# Shaping a nanobody against a lamin tail domain

A tryptophan in a loop near the end of the chain marks one edge of this binding site on a lamin tail domain-containing protein from Paenibacillus. Beside it, β-strands present a largely nonpolar surface bordered by polar side chains.

Target sequence: MPDTGSPPAQVDGSIRIAGVVVQTEDGSSETVTLLNASDRAIDLTGWAIANKAKQKHKIHGIIEPGEFMTIPIAGPAFFRDKGDIITLFDRKGLKVAGASYTKNQVNPGWTILF

Starting nanobody: QVQLQESGGGLVQPGGSLRLSCAASGYTVRNSWANWVRQAPGEGREWVSGIGSSESVTYYADSVKGRFTIARDNVKNTLYLLMDSLKSDDTAVYYCARLGVDFDTGRAKAYWGQGTQVTVSS

The predicted pose of the binder on its target:
Amino acid sequence: MPDTGSPPAQVDGSIRIAGVVVQTEDGSSETVTLLNASDRAIDLTGWAIANKAKQKHKIHGIIEPGEFMTIPIAGPAFFRDKGDIITLFDRKGLKVAGASYTKNQVNPGWTILF
Amino acid sequence: QVQLQESGGGLVQPGGSLRLSCAASGYTVRNSWANWVRQAPGEGREWVSGIGSSESVTYYADSVKGRFTIARDNVKNTLYLLMDSLKSDDTAVYYCARLGVDFDTGRAKAYWGQGTQVTVSS
Repeated sequence: MPDTGSPPAQVDGSIRIAGVVVQTEDGSSETVTLLNASDRAIDLTGWAIANKAKQKHKIHGIIEPGEFMTIPIAGPAFFRDKGDIITLFDRKGLKVAGASYTKNQVNPGWTILF
Repeated sequence: QVQLQESGGGLVQPGGSLRLSCAASGYTVRNSWANWVRQAPGEGREWVSGIGSSESVTYYADSVKGRFTIARDNVKNTLYLLMDSLKSDDTAVYYCARLGVDFDTGRAKAYWGQGTQVTVSS
């Protein structure tokens, strides 16, 4: 193998939190939208999304390079209307991304873009 | 609704430069994630570069780092890819992808342009 080197070791830092839908009123799930800002497909099996209350929702799927993937979160009230923190954990439980929103950004059922 | 239109592709010699543009409509292009992705014939898609909600937050694939620059003009709602020092391996159709909000549902939706061909040939 010619050395363009080993691949970068920072696969965890390649997934970004791009958006969230909170406080859905029609019974549909809240969502988190992720971006794979890397050159490799990433298997999200065993990864998790958490809120400020440290409740975790396990996720799965293979997110392709450059893909935006929207992940349904169980229930319409996982994220709070007063603001919340969104944390992405890898399968080893390490934090790899975070985002937050405030009460003033909440529009029930509508995407907050980060 | 969001519509994306790429332009600026073409035929260029190795070592040459091009500027790709991706014009978008809709409020979702402000402060949202956007990407350039490319695909050569018979190959899978390859992520090239991304720009986050802040214009200072930019990311590049290792294969283009130092040669390509992503930028966004929020006034014109336009995403750019400045490509310098082009190589034959850069030959591909280049697509922009942007995260938007579907006006019918309020949900996040990824929007893709139709692509612009870049050909690097001596």

Every structure and binding change here is computed, reflecting a model's assessment of each variant's interface rather than a measurement. Residues are numbered sequentially along each chain, not by an antibody scheme. Each design is compared with the parent sequence, the best one so far.

## CDR3 across the strands and the tryptophan loop

At the start, the binder's CDR3 reaches from the target's strands to the loop carrying that tryptophan, W110. Binder W33 in CDR1 lies against target R16, A18, L35 and F68, while framework W47 covers target A37, S38, P65 and G66.

The first design, L99F/V101I/G106L, appears in the prediction to compromise binding severely. In the parent sequence, binder L99 nestles among target A18, T33, F68 and L113, and binder V101 rests on target W110, T111 and L113. The backbone of binder G106 hydrogen-bonds to target T111. With all these side chains enlarged, the model cannot place the nanobody reliably. Crowding is a plausible cause, but no single mutation can be blamed.

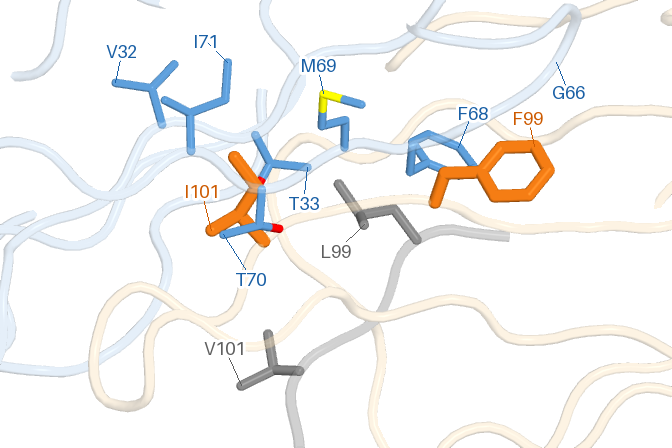
L99F and V101I overlaid on the parent pose near target T33, F68 and T70, with old side chains gray, new ones orange and target residues blue. Each close-up shows one of several predicted models, with close polar atoms joined by dashes; the text follows the consensus of the predictions, so the two can differ.

Predicted binding under F103Y is preserved. This CDR3 position only grazes target W110 with either ring, so the added hydroxyl seems to find nothing useful to do. The parent sequence stays.

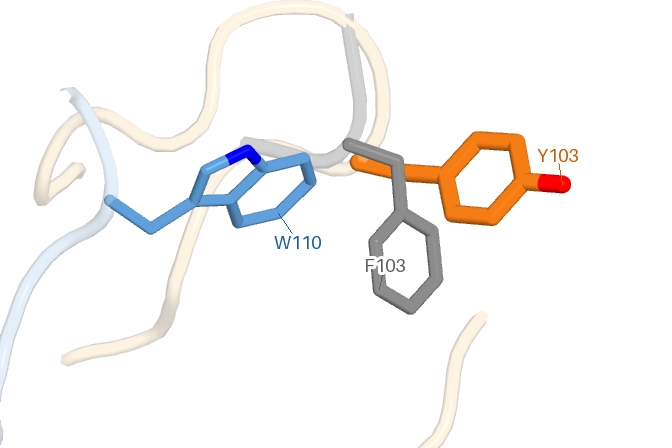
F103Y beside target W110.

Under D102N, modelled affinity holds steady. The mutation removes a negative charge from CDR3 while keeping nearly the same shape, and both residues merely brush target W110. The charge apparently matters little here, and D102 is retained.

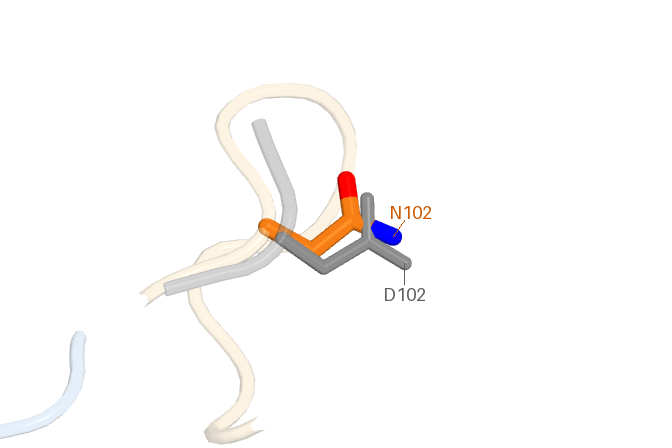
D102N, with no target residue near enough to draw.

By the model's estimate, G106Y appears to be neutral. The tyrosine keeps the backbone hydrogen bonds to target T111 and also leans on target W110. A large side chain can therefore fit in this version of CDR3, but the added contact brings no clear benefit and the mutation is not kept.

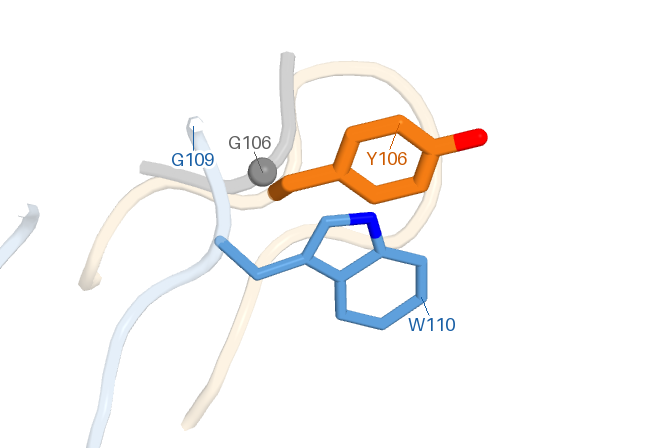
G106Y with target G109 and W110.

Binding under T28V/A97W/A108Q is predicted to be greatly impaired. In the parent sequence, binder T28 in CDR1 has no lasting contact, and binder A97 at the base of CDR3 skims target F68. Binder A108 sits against target T33, its backbone bonded to target T111. The variant has no dependable pose. Either alanine may occupy a space too small for its replacement, though this design cannot separate the effects.

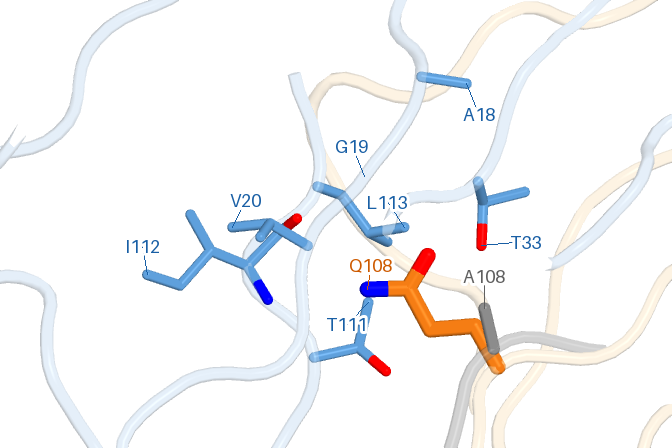
A108Q overlaid on the parent pose, near target A18, T33, T111 and L113.

Under T28W/L99M/D102I, predicted affinity goes down. Binder position 28 still makes no stable contact, and position 102 gives up its faint touch on target W110. The methionine keeps target A18, T33 and F68 but loses L113. Elsewhere, binder S32 gains a hydrogen bond to the backbone of target A18, while binder V101 loses its packing and G106 a hydrogen bond, both with target T111. Branched leucine may fill its site better than methionine, but the other mutations could contribute. The starting nanobody remains the parent sequence.

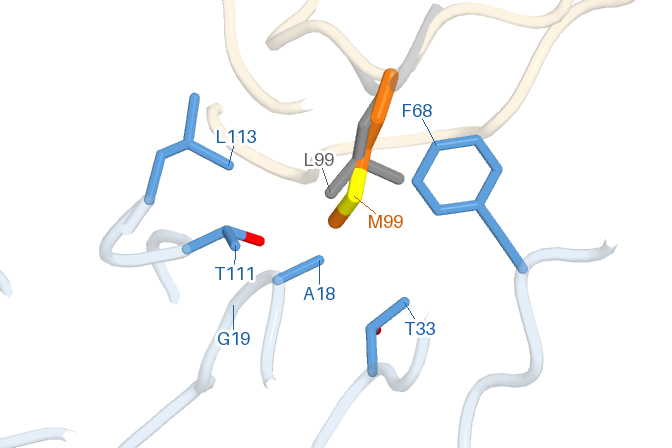
L99M among target A18, T33, F68 and L113.

## The CDR3 turn around target W110

According to the prediction, F103E appears to boost binding. Glutamate, like the phenylalanine before it, hardly reaches target W110, and binder N35 loses its hydrogen bond to the backbone of target G66. The contacts do not explain the gain, although a charged group may suit this peripheral position better than an aromatic ring. F103E enters the parent sequence.

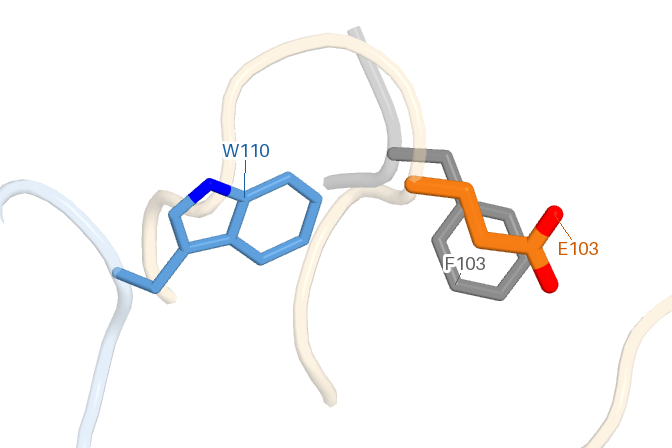
F103E beside target W110.

Modelled binding under V101P is improved. Valine touches target W110, T111 and L113, whereas proline keeps only W110, and the wider interface adjusts. Binder W33 gains a main-chain hydrogen bond with target F114, binder W47 reaches target D39, and binder Y59 meets target A37. In exchange, binder W33 leaves target F68, binder R107 leaves target V21, and binder S53 loses its bond to target F114. Proline restricts the backbone and may hold CDR3 in a shape that seats the whole nanobody better. V101P is carried forward.

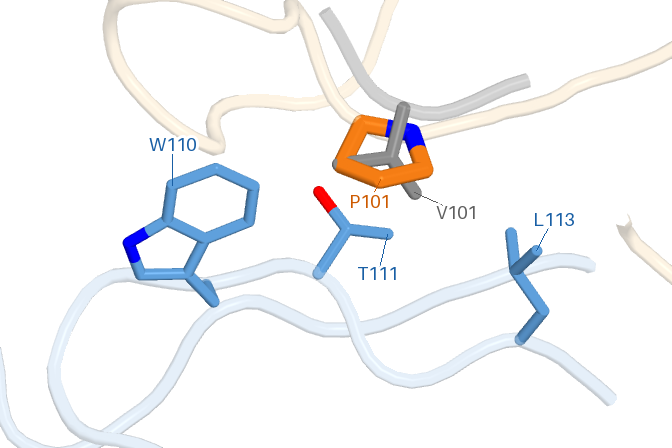
V101P with target W110, T111 and L113.

Under G106I, computed affinity falls sharply. Isoleucine presses on target G109 and W110, but the backbone hydrogen bonds to target T111 disappear and the nanobody shifts. Binder W33 loses its bond to target F114, and binder W47 loses target D39 and G66. Isoleucine branches close to the backbone and may disfavor the shape needed to pair with the target loop. Size alone is an incomplete explanation, since tyrosine fits here in the starting sequence, whose proline-free loop may also be more forgiving.

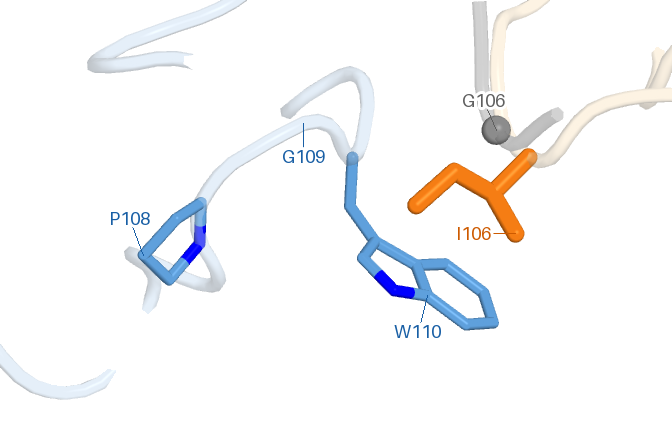
G106I near target P108, G109 and W110.

In the model, W33Y/G106Y/R107Y appears to compromise binding heavily. Binder Y33 retains the tryptophan's packing partners, adds target F68 and F114, and hydrogen-bonds to target R16, but lacks the main-chain bond to F114. Binder Y106 lies against target D26 and G109, no longer bonded to T111. At binder position 107, hydrogen bonds to target S28 and S29 give way to packing on T31 and T70. The new packing seems a poor substitute for the lost hydrogen bonds. The share due to each mutation is unknown, and none is kept.

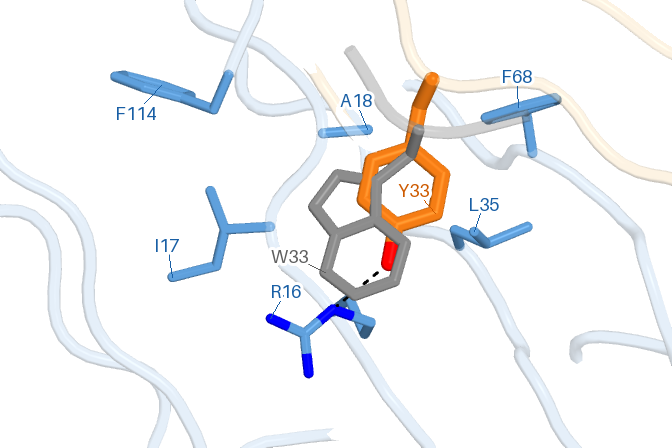
W33Y among target R16, A18, L35, F68 and F114.

## CDR1 and the CDR3 flanks, near target F68 and L113

Predicted binding under N31D is preserved. Either residue at this CDR1 position makes only glancing contact with target F114, so the new charge seems to have little to interact with. The parent sequence keeps N31.

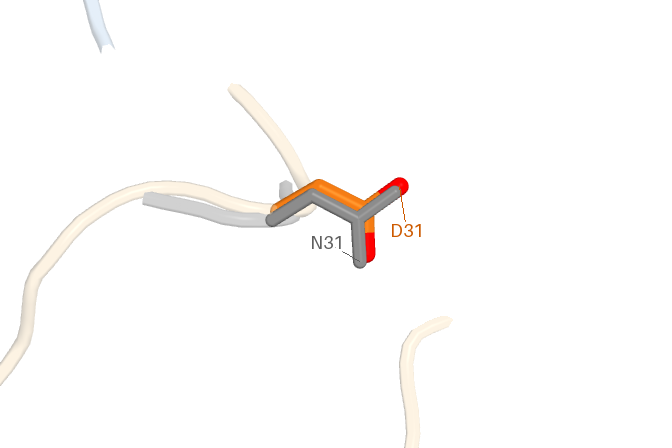
N31D, with no target residue within drawing range.

Under V29A/E103K/A110T, expected affinity goes up. Binder A29 settles against target L113, which valine only skims. Binder K103 stays at the fringe of target W110, and binder T110 contacts target F68 as alanine does. Binder N35 loses its packing on target L35. The closer fit in CDR1 may help, but no mutation is tested alone. The gain comes with a charge reversal at binder position 103, suggesting that a negative charge is not required there. All three mutations join the parent sequence.

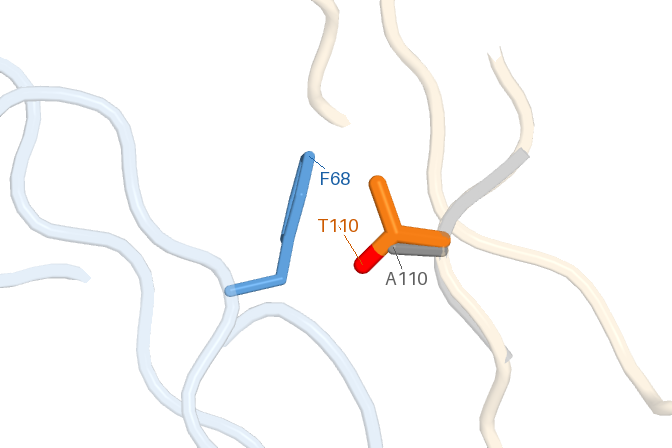
A110T against target F68.

As modelled, L99V appears to compromise binding. Leucine spans target A18, T33, F68 and L113, while the shorter valine reaches only F68. Both are hydrophobic, so this single mutation suggests that the site also needs enough length to fill it. Leucine stays.

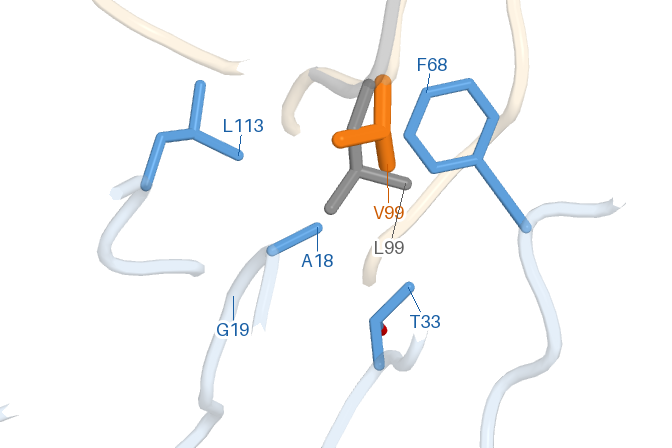
L99V with target A18, T33, F68 and L113.

Binding under G106E is predicted to be severely impaired. The parent glycine pairs its backbone with target T111, whereas the glutamate variant yields no trustworthy pose to inspect. The side chain may strain the proline-containing loop, or its charge may be repelled by nearby target D26. Glycine is retained.

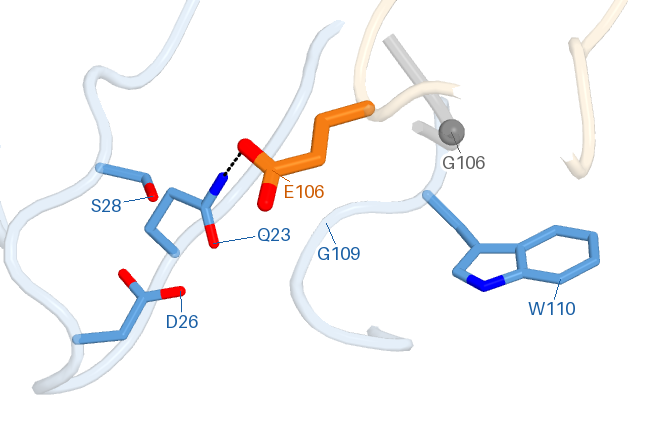
G106E near target D26, S28, G109 and W110.

Under S32P, modelled affinity goes down. Serine lightly touches target L113 and F114, and proline sits more firmly on L113. However, the neighboring binder residue, W33, loses its main-chain bond to target F114. Proline's rigidity probably interferes with the CDR1 shape that this bond needs, and the mutation is set aside.

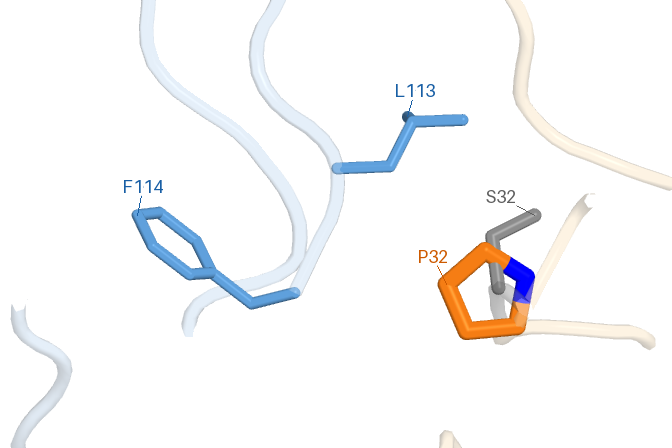
S32P beside target L113 and F114.

Per the prediction, G100V appears to weaken binding greatly. This CDR3 glycine just reaches target L113, and valine makes no consistent contact. The effects show up elsewhere: binder A29 loses target L113, and binder W33 and N35 lose their hydrogen bonds to target F114 and G66, respectively. New contacts, including a backbone bond between binder W47 and target S38, do not compensate. Glycine may allow a bend or close fit within the binder that positions its other residues.

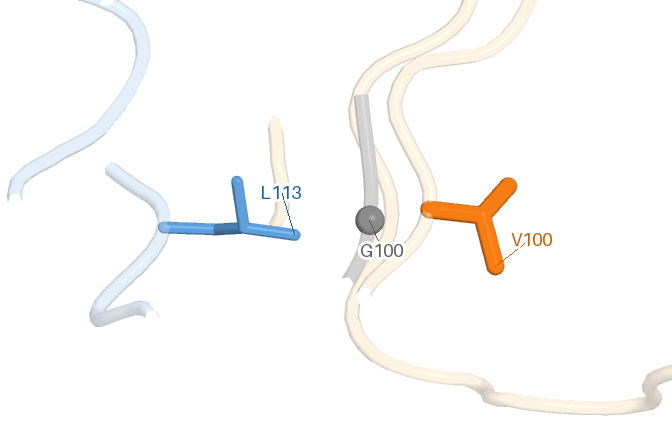
G100V near target L113.

## The whole interface

The best design overall is the one produced by V29A/E103K/A110T. It differs from the start by V29A/V101P/F103K/A110T, has a confidently modelled interface, and is predicted to bind far better.

Final nanobody: QVQLQESGGGLVQPGGSLRLSCAASGYTARNSWANWVRQAPGEGREWVSGIGSSESVTYYADSVKGRFTIARDNVKNTLYLLMDSLKSDDTAVYYCARLGPDKDTGRAKTYWGQGTQVTVSS

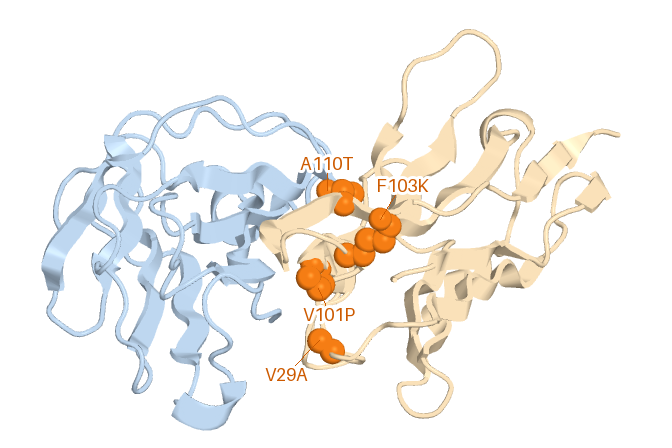
The final complex, with the target pale blue, the binder pale orange and side chains that differ from the start as orange spheres.

The predictions favor a binder that covers the target's strands with well-fitted nonpolar side chains. Binder L99 spans target A18, T33, F68 and L113, and designs with a shorter, unbranched or aromatic residue there all fare worse, although only valine is tested alone. Binder W33 covers target R16, A18 and L35, and binder T110 rests on target F68. Binder Y27 and the small A29 meet target L113. The binder's aromatic W47 and Y59, never varied here, extend the interface over the loop around target A37.

Around this packing, the predictions favor intact hydrogen bonds: the backbones of binder G106 and A108 with target T111, the backbone of binder W33 with target F114, and binder R107 with target S28 and S29. Loop shape appears to support them, with glycine preferred at binder positions 100 and 106 and proline at 101. The periphery is more permissive. Binder positions 31 and 102 accept asparagine or aspartate, and favored designs carry either charge at 103.

The changes to avoid in the binder are shortening L99, placing proline at 32 or valine at 100, and replacing G106 once P101 is present. Enlarging several closely packed CDR3 residues at once also fares poorly. Against this target, extra side-chain packing is generally not predicted to repay the loss of backbone pairing with the C-terminal loop.